User: The target is the YopX protein domain-containing protein from Lactobacillaceae.

Target sequence: MNYRNGRKINVGDILWAKAARWIVTDNYQMRLIGKEMEFTQTILPAFVEYVGNVHENPELLEADK

Starting nanobody, numbered sequentially along the chain: QVQLVESGGGLVQVGGSLRLSCVVSGSVSNVLATGWYRQAPGKRREMVADIYSSGTTYYAGSVKGRFTISRDNAKKTSYLQMNNVKPEDTGVYYCRLLGSSSYWGQGTQVTVSS

Advisor: All structures and changes in binding described here are computed by a model, with no laboratory measurement behind them.

User: What does V31I do in the first trial?

Advisor: It ranks about the same, so the starting design remains the incumbent, the best so far. The binder's Val31, in CDR1, only grazes target Arg31, and the slightly longer isoleucine does no more.

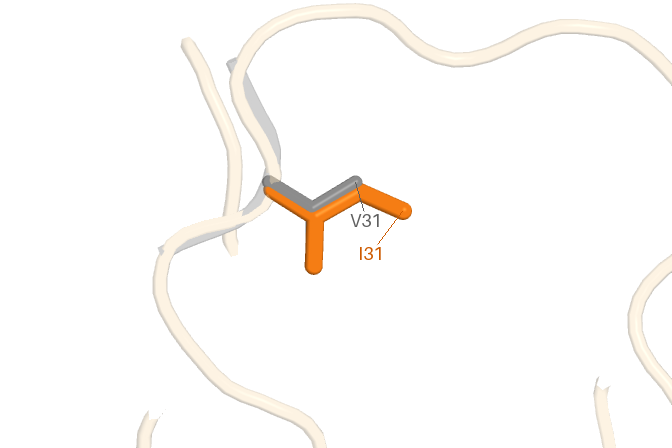
V31I, with the old side chain gray and the new one orange; target residues, blue in these close-ups, are too distant to appear here. Throughout, dashed lines are the polar contacts of just the one model drawn; the text goes by what most predictions agree on, which may be fewer bonds.

User: What about D50G in CDR2?

Advisor: Computed binding goes down, and the mutation is dropped. The binder's Asp50 lightly touches target His55, while the glycine variant has no reliable pose. So faint a contact explains little, though glycine may loosen the strand supporting CDR2.

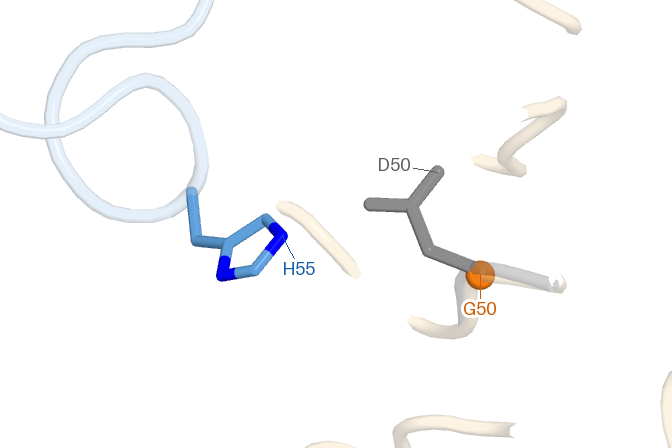
D50G overlaid on the incumbent's pose, near target His55.

User: And L32S, D50E and Y58F together?

Advisor: The trio ranks worse and is discarded. In the incumbent, Leu32 rests on target Ile23 and Thr25, Asp50 brushes target His55, and Tyr58 lies against target Val11 and His55. The variant cannot be placed confidently. Serine could give up useful hydrophobic contact, but the trial singles out no mutation.

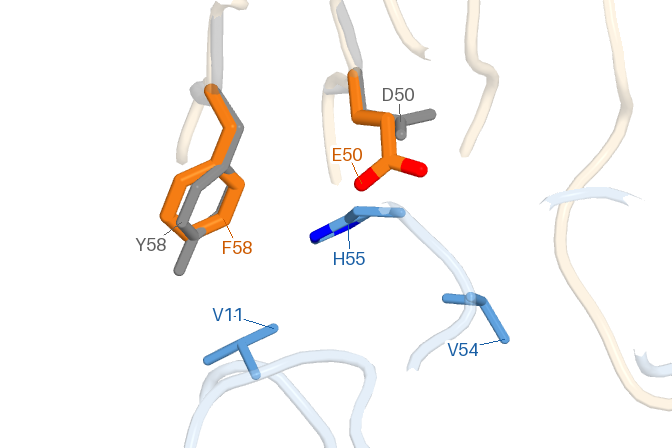
Y58F and D50E overlaid on the incumbent's pose, with target Val11, Val54 and His55.

User: How do S29K, Y52H and S102W fare?

Advisor: They lower computed binding, and none is kept. Originally, the binder's Ser29 hydrogen-bonds to the backbone of target Glu36, and Ser102 skims target Leu61 and Glu62. Its Tyr52 sits against target Val11, Asp26 and His55, hydrogen-bonding to that histidine. With three changes and an uncertain pose, the cause stays open.

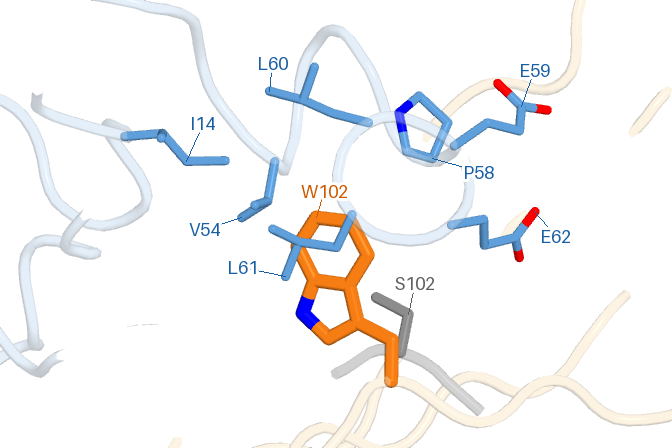
S102W overlaid on the incumbent's pose, near target residues including Pro58, Leu61 and Glu62.

User: What happens with T56F in CDR2?

Advisor: The ranking holds level, and the incumbent stays. The binder's Thr56 hardly reaches target Asp26. Phenylalanine settles against target Val11, but binder Tyr58 loses that same contact, so one ring may simply replace another. A new salt bridge from binder Arg44 to target Glu59 brings no net gain.

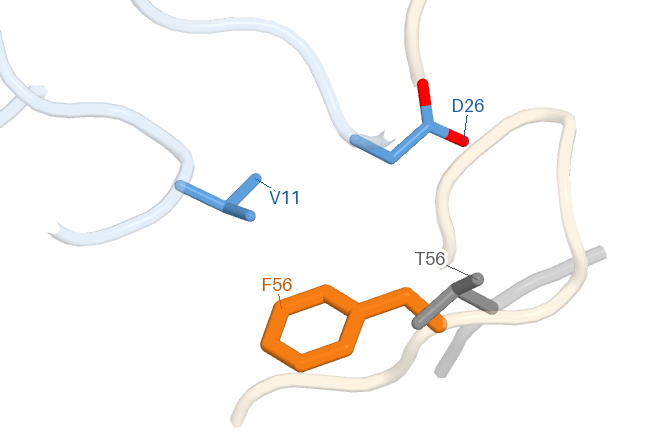
T56F with target Val11 and Asp26.

User: And S100N in CDR3?

Advisor: Computed binding is essentially unchanged, so serine stays. The binder's Ser100 makes a backbone-to-backbone hydrogen bond with target Gly34. Asparagine instead leans on target Lys35 and bonds to its backbone, while binder Ser29 loses its bond to target Glu36. It looks like an even exchange.

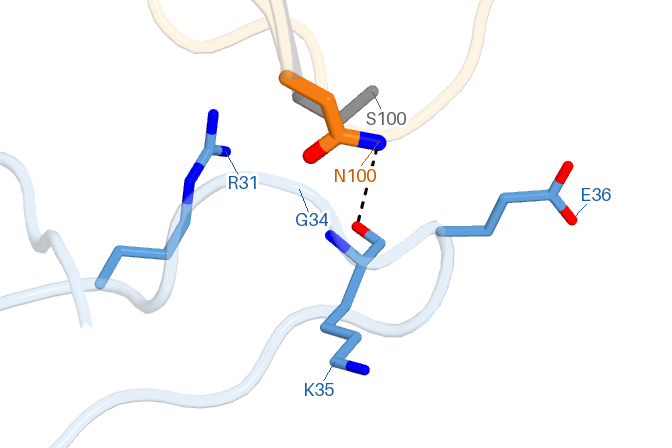
S100N with target Arg31, Gly34, Lys35 and Glu36.

User: What comes of R96Y, L98V and S100G, all in CDR3?

Advisor: This variant ranks worse and is set aside. In the incumbent, Arg96 hydrogen-bonds to the backbone of target Val54, Leu98 touches target Ile23, and Ser100 pairs with target Gly34. No dependable pose emerges. Lost reach or a floppier loop could matter, but the effects cannot be separated.

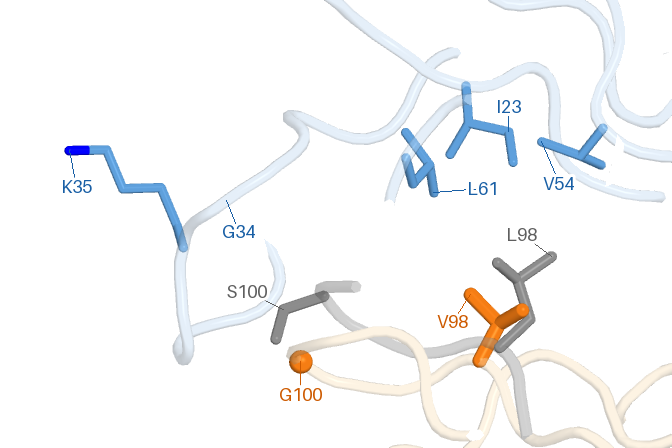
S100G and L98V overlaid on the incumbent's pose, near target Ile23, Gly34 and Val54.

User: What about L98Y alone?

Advisor: Computed binding falls, so the binder keeps Leu98. Leucine makes a hydrophobic contact with target Ile23, whereas the tyrosine variant's placement is uncertain. A long, rigid ring with a polar tip may fit that spot poorly.

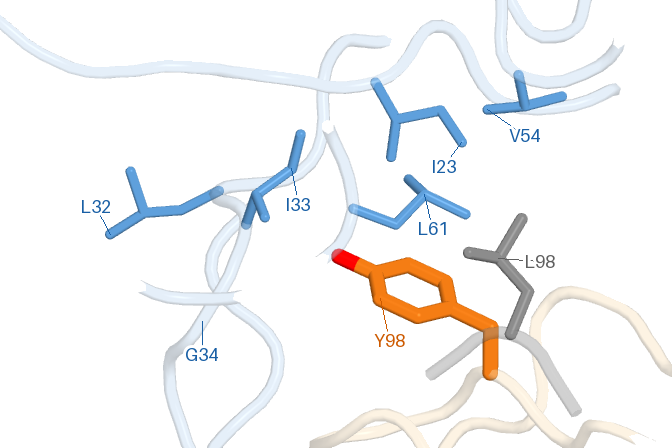
L98Y with target residues including Ile23, Val54 and Leu61.

User: How does S53P do?

Advisor: It ranks worse and is not carried forward. The binder's Ser53 is only just in contact with target Asp26, and proline yields no trustworthy pose. Proline restricts the backbone and lacks an amide hydrogen, so it might distort the CDR2 turn.

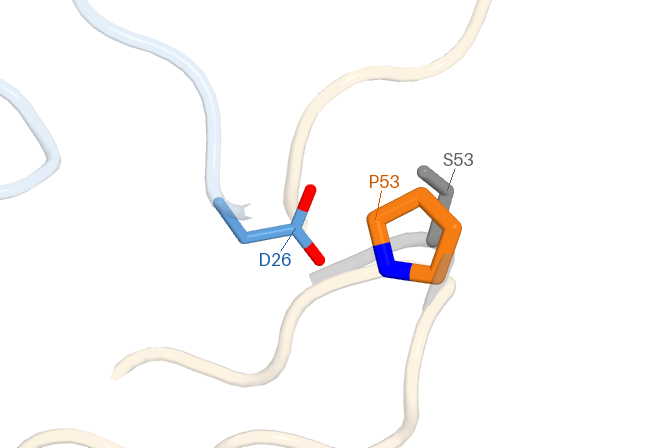
S53P beside target Asp26.

User: And T56R?

Advisor: There is no real change in rank, and threonine stays. Where the binder's Thr56 grazes target Asp26, arginine brushes target Val11, Asp26 and Tyr28 without forming a salt bridge. Binder Leu98 gains contact with target Val54, to no evident benefit.

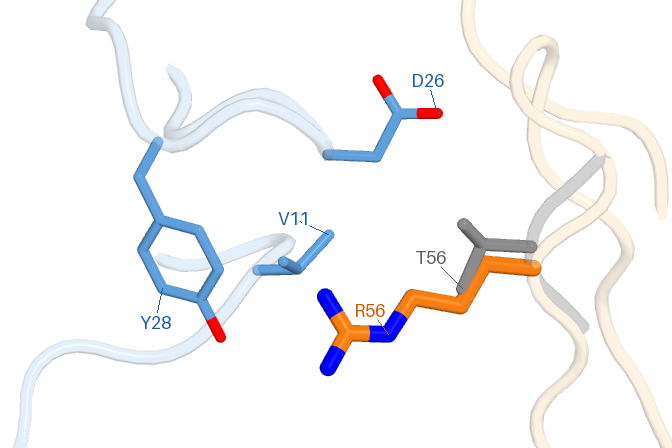
T56R with target Val11, Asp26 and Tyr28.

User: What does Y52L do?

Advisor: Computed binding goes down, leaving the incumbent in place. The binder's Tyr52 covers target Val11, Asp26 and His55 and hydrogen-bonds to the histidine. The leucine variant has no convincing pose, perhaps because this surface needs a broader, flatter side chain.

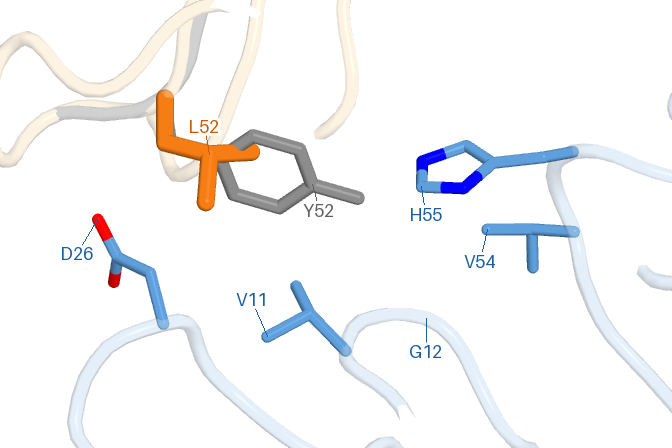
Y52L overlaid on the incumbent's pose, near target Val11, Asp26 and His55.

User: What about Y58F by itself?

Advisor: It ranks better and becomes the incumbent. This CDR2 ring lies against target Val11 and His55 both before and after, so the contacts do not explain the gain. Possibly the hydroxyl was costly to shield from water. The result also suggests that the earlier trio suffered from L32S, D50E or both.

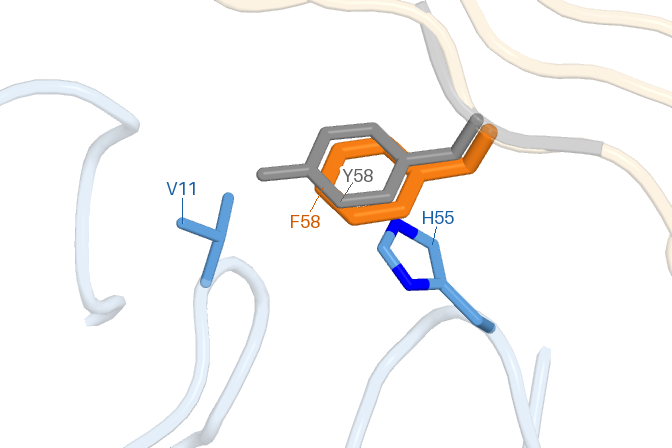
Y58F with target Val11 and His55.

User: And Y52W on top of that?

Advisor: Computed binding rises sharply, and this is the new incumbent. Tryptophan keeps tyrosine's contacts with target Val11 and Asp26, gives up target His55, and reaches target Gly12, Ile23 and Val54. Binder Asp50 now presses against that histidine and hydrogen-bonds to it, and binder Thr56 bonds to target Asp26. A backbone bond between binder Ser102 and target Leu61 is lost. The larger ring probably fills a mostly hydrophobic patch while its neighbors satisfy the polar rim.

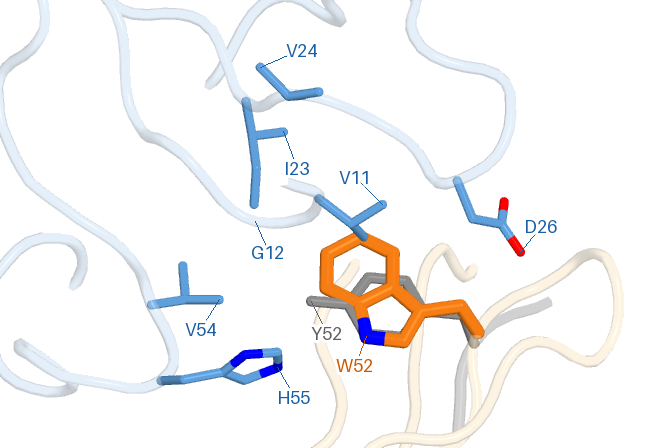
Y52W with target residues including Val11, Gly12, Ile23, Asp26 and Val54.

User: How does S54G compare?

Advisor: It ties, roughly, and serine is retained. The binder's Ser54 hydrogen-bonds through its side chain to target Asp26 and Asn27. Glycine keeps only the backbone bond to target Asp26, which gains another from the backbone of binder Thr56. CDR3 loses contacts with target Val54 and Leu61. Backbone bonding may be enough at this turn.

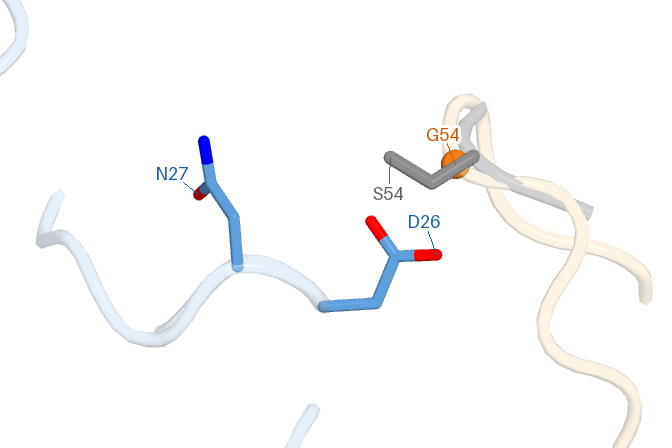
S54G with target Asp26 and Asn27.

User: What about S29T, G99Y and S100Y together?

Advisor: The combination ranks better, and all three are carried forward. The binder's Ser29 and Gly99 had only skimmed target Arg31. Now Thr29 and Tyr99 hydrogen-bond to target Glu38, and Tyr99 also rests on it and bonds through its backbone to target Arg31. Binder Tyr100 keeps the backbone pairing with target Gly34 and spreads over Lys35, Glu36 and Met37.

Binder Asn30 trades packing for a hydrogen bond with target Glu38, while CDR3 loses contacts with target Val54 and Pro58. Fuller coverage of this target loop plausibly helps, though no single mutation can take the credit.

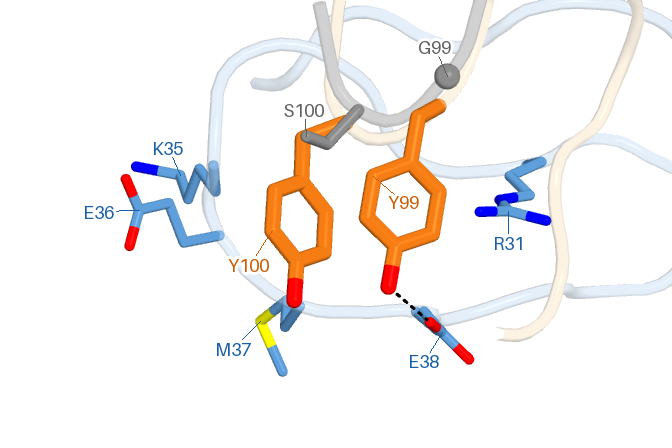
S100Y and G99Y with target Arg31, Lys35, Glu36, Met37 and Glu38.

User: And S102A?

Advisor: Computed binding goes up, making this the incumbent. Serine and alanine at this CDR3 position both sit against target Leu61, and binder Trp104 loses a hydrogen bond to target Glu62. No new contact accounts for the gain, but a methyl group may suit leucine better than a hydroxyl does.

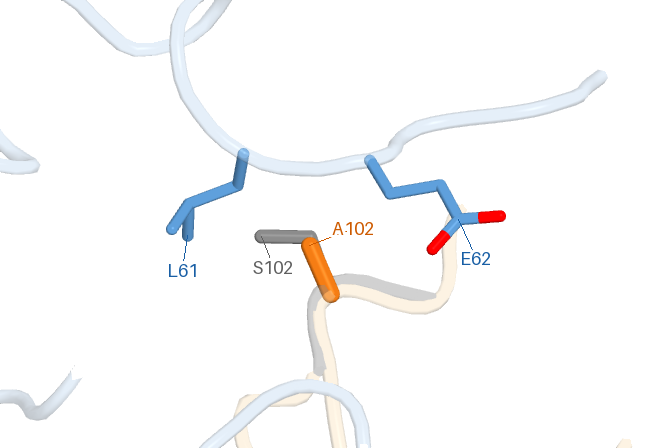
S102A with target Leu61 and Glu62.

User: What does Y100M do?

Advisor: The rank barely moves, so tyrosine stays. Methionine preserves the backbone bond to target Gly34 and the contacts with Glu36 and Met37, exchanging target Lys35 for Glu38. An aromatic ring seems optional here.

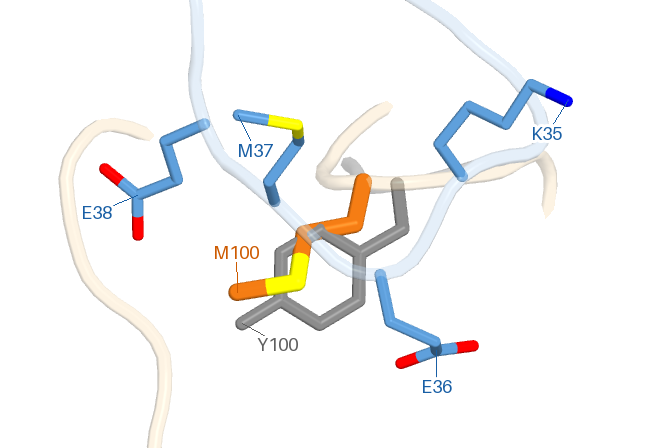
Y100M with target Lys35, Glu36, Met37 and Glu38.

User: How about L32W, S53A and Y100F?

Advisor: They rank far worse and are rejected. The binder's Leu32 lay against target Ile23, Thr25 and Arg31, but tryptophan finds no stable contact. Ala53 loses serine's hydrogen bond to target Asp26. Phe100 merely touches target Gly34, without tyrosine's backbone bond or wider coverage. Binder Thr29 and Asn30 lose their hydrogen bonds too, and Tyr99 now meets target Ile23 and Thr25. This trial alone cannot apportion the damage.

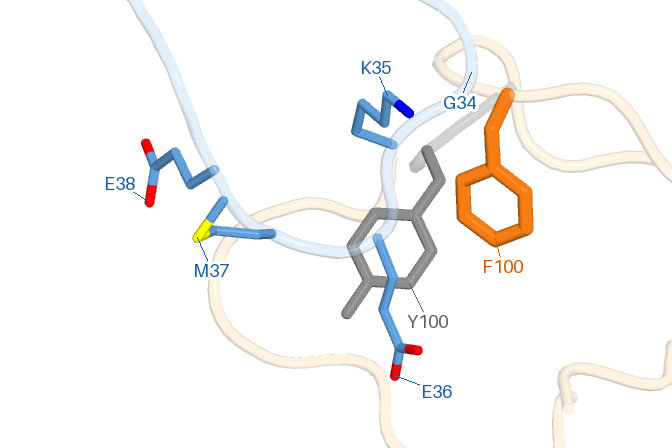
Y100F with target Gly34, Lys35, Glu36, Met37 and Glu38.

User: And L32W on its own?

Advisor: Computed binding drops steeply, and the incumbent stands. Binder Trp32 again loses leucine's contacts, and the pose shifts. Hydrogen bonds disappear between binder Asn30 and target Arg31, binder Tyr37 and target Val54, and binder Ser53 and target Asp26. New contacts from CDR3 to target Ile23 and Leu61 do not compensate. Tryptophan is probably too bulky here, and this mutation suffices for a large loss.

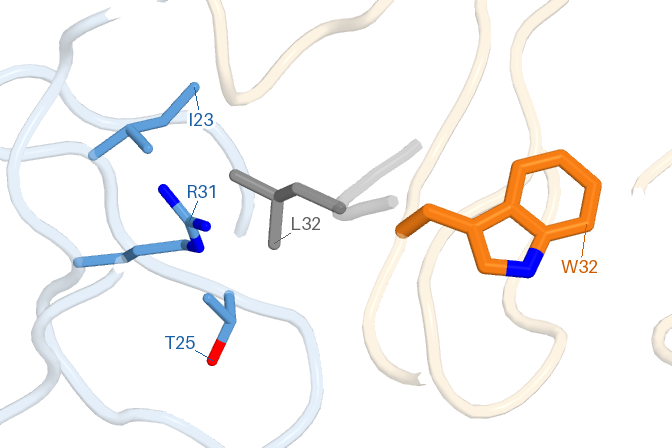
L32W with target Ile23, Thr25 and Arg31.

User: Which design is best overall, and what does this target want?

Advisor: The best carries S29T, Y52W, Y58F, G99Y, S100Y and S102A. It ranks far better than the start, with a confidently predicted interface.

Its sequence: QVQLVESGGGLVQVGGSLRLSCVVSGSVTNVLATGWYRQAPGKRREMVADIWSSGTTFYAGSVKGRFTISRDNAKKTSYLQMNNVKPEDTGVYYCRLLYYSAYWGQGTQVTVSS

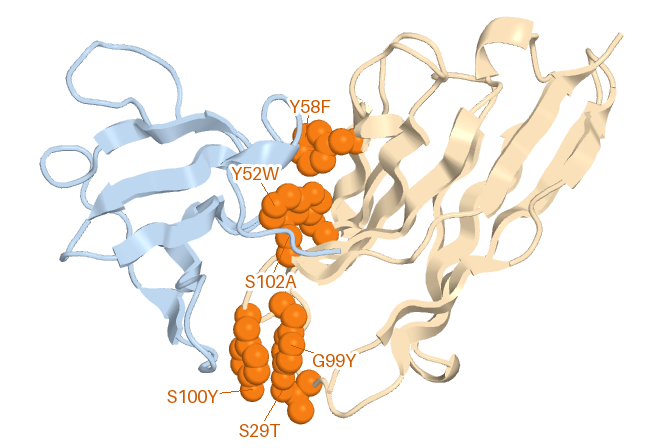
The final complex, with the target pale blue, the binder pale orange and side chains that differ from the start as orange spheres.

The predictions favor hydrophobic side chains sized to their sites. On the binder, that means tryptophan at 52 over target Val11, Ile23 and Val54, phenylalanine at 58 against target Val11 and His55, leucines at 32 and 98 beside target Ile23, and alanine at 102 against target Leu61.

Around this core they favor hydrogen-bonding partners: binder Asp50 for target His55, the CDR2 turn for target Asp26, and binder Thr29, Asn30 and Tyr99 for target Glu38, though that last group is not tested individually. Tyrosine or methionine at binder position 100 covers the loop following target Gly34.

Binder positions 31, 54 and 56 tolerate the changes tried, without gain. The predictions argue against tryptophan at 32, tyrosine at 98, leucine at 52, glycine at 50 and proline at 53.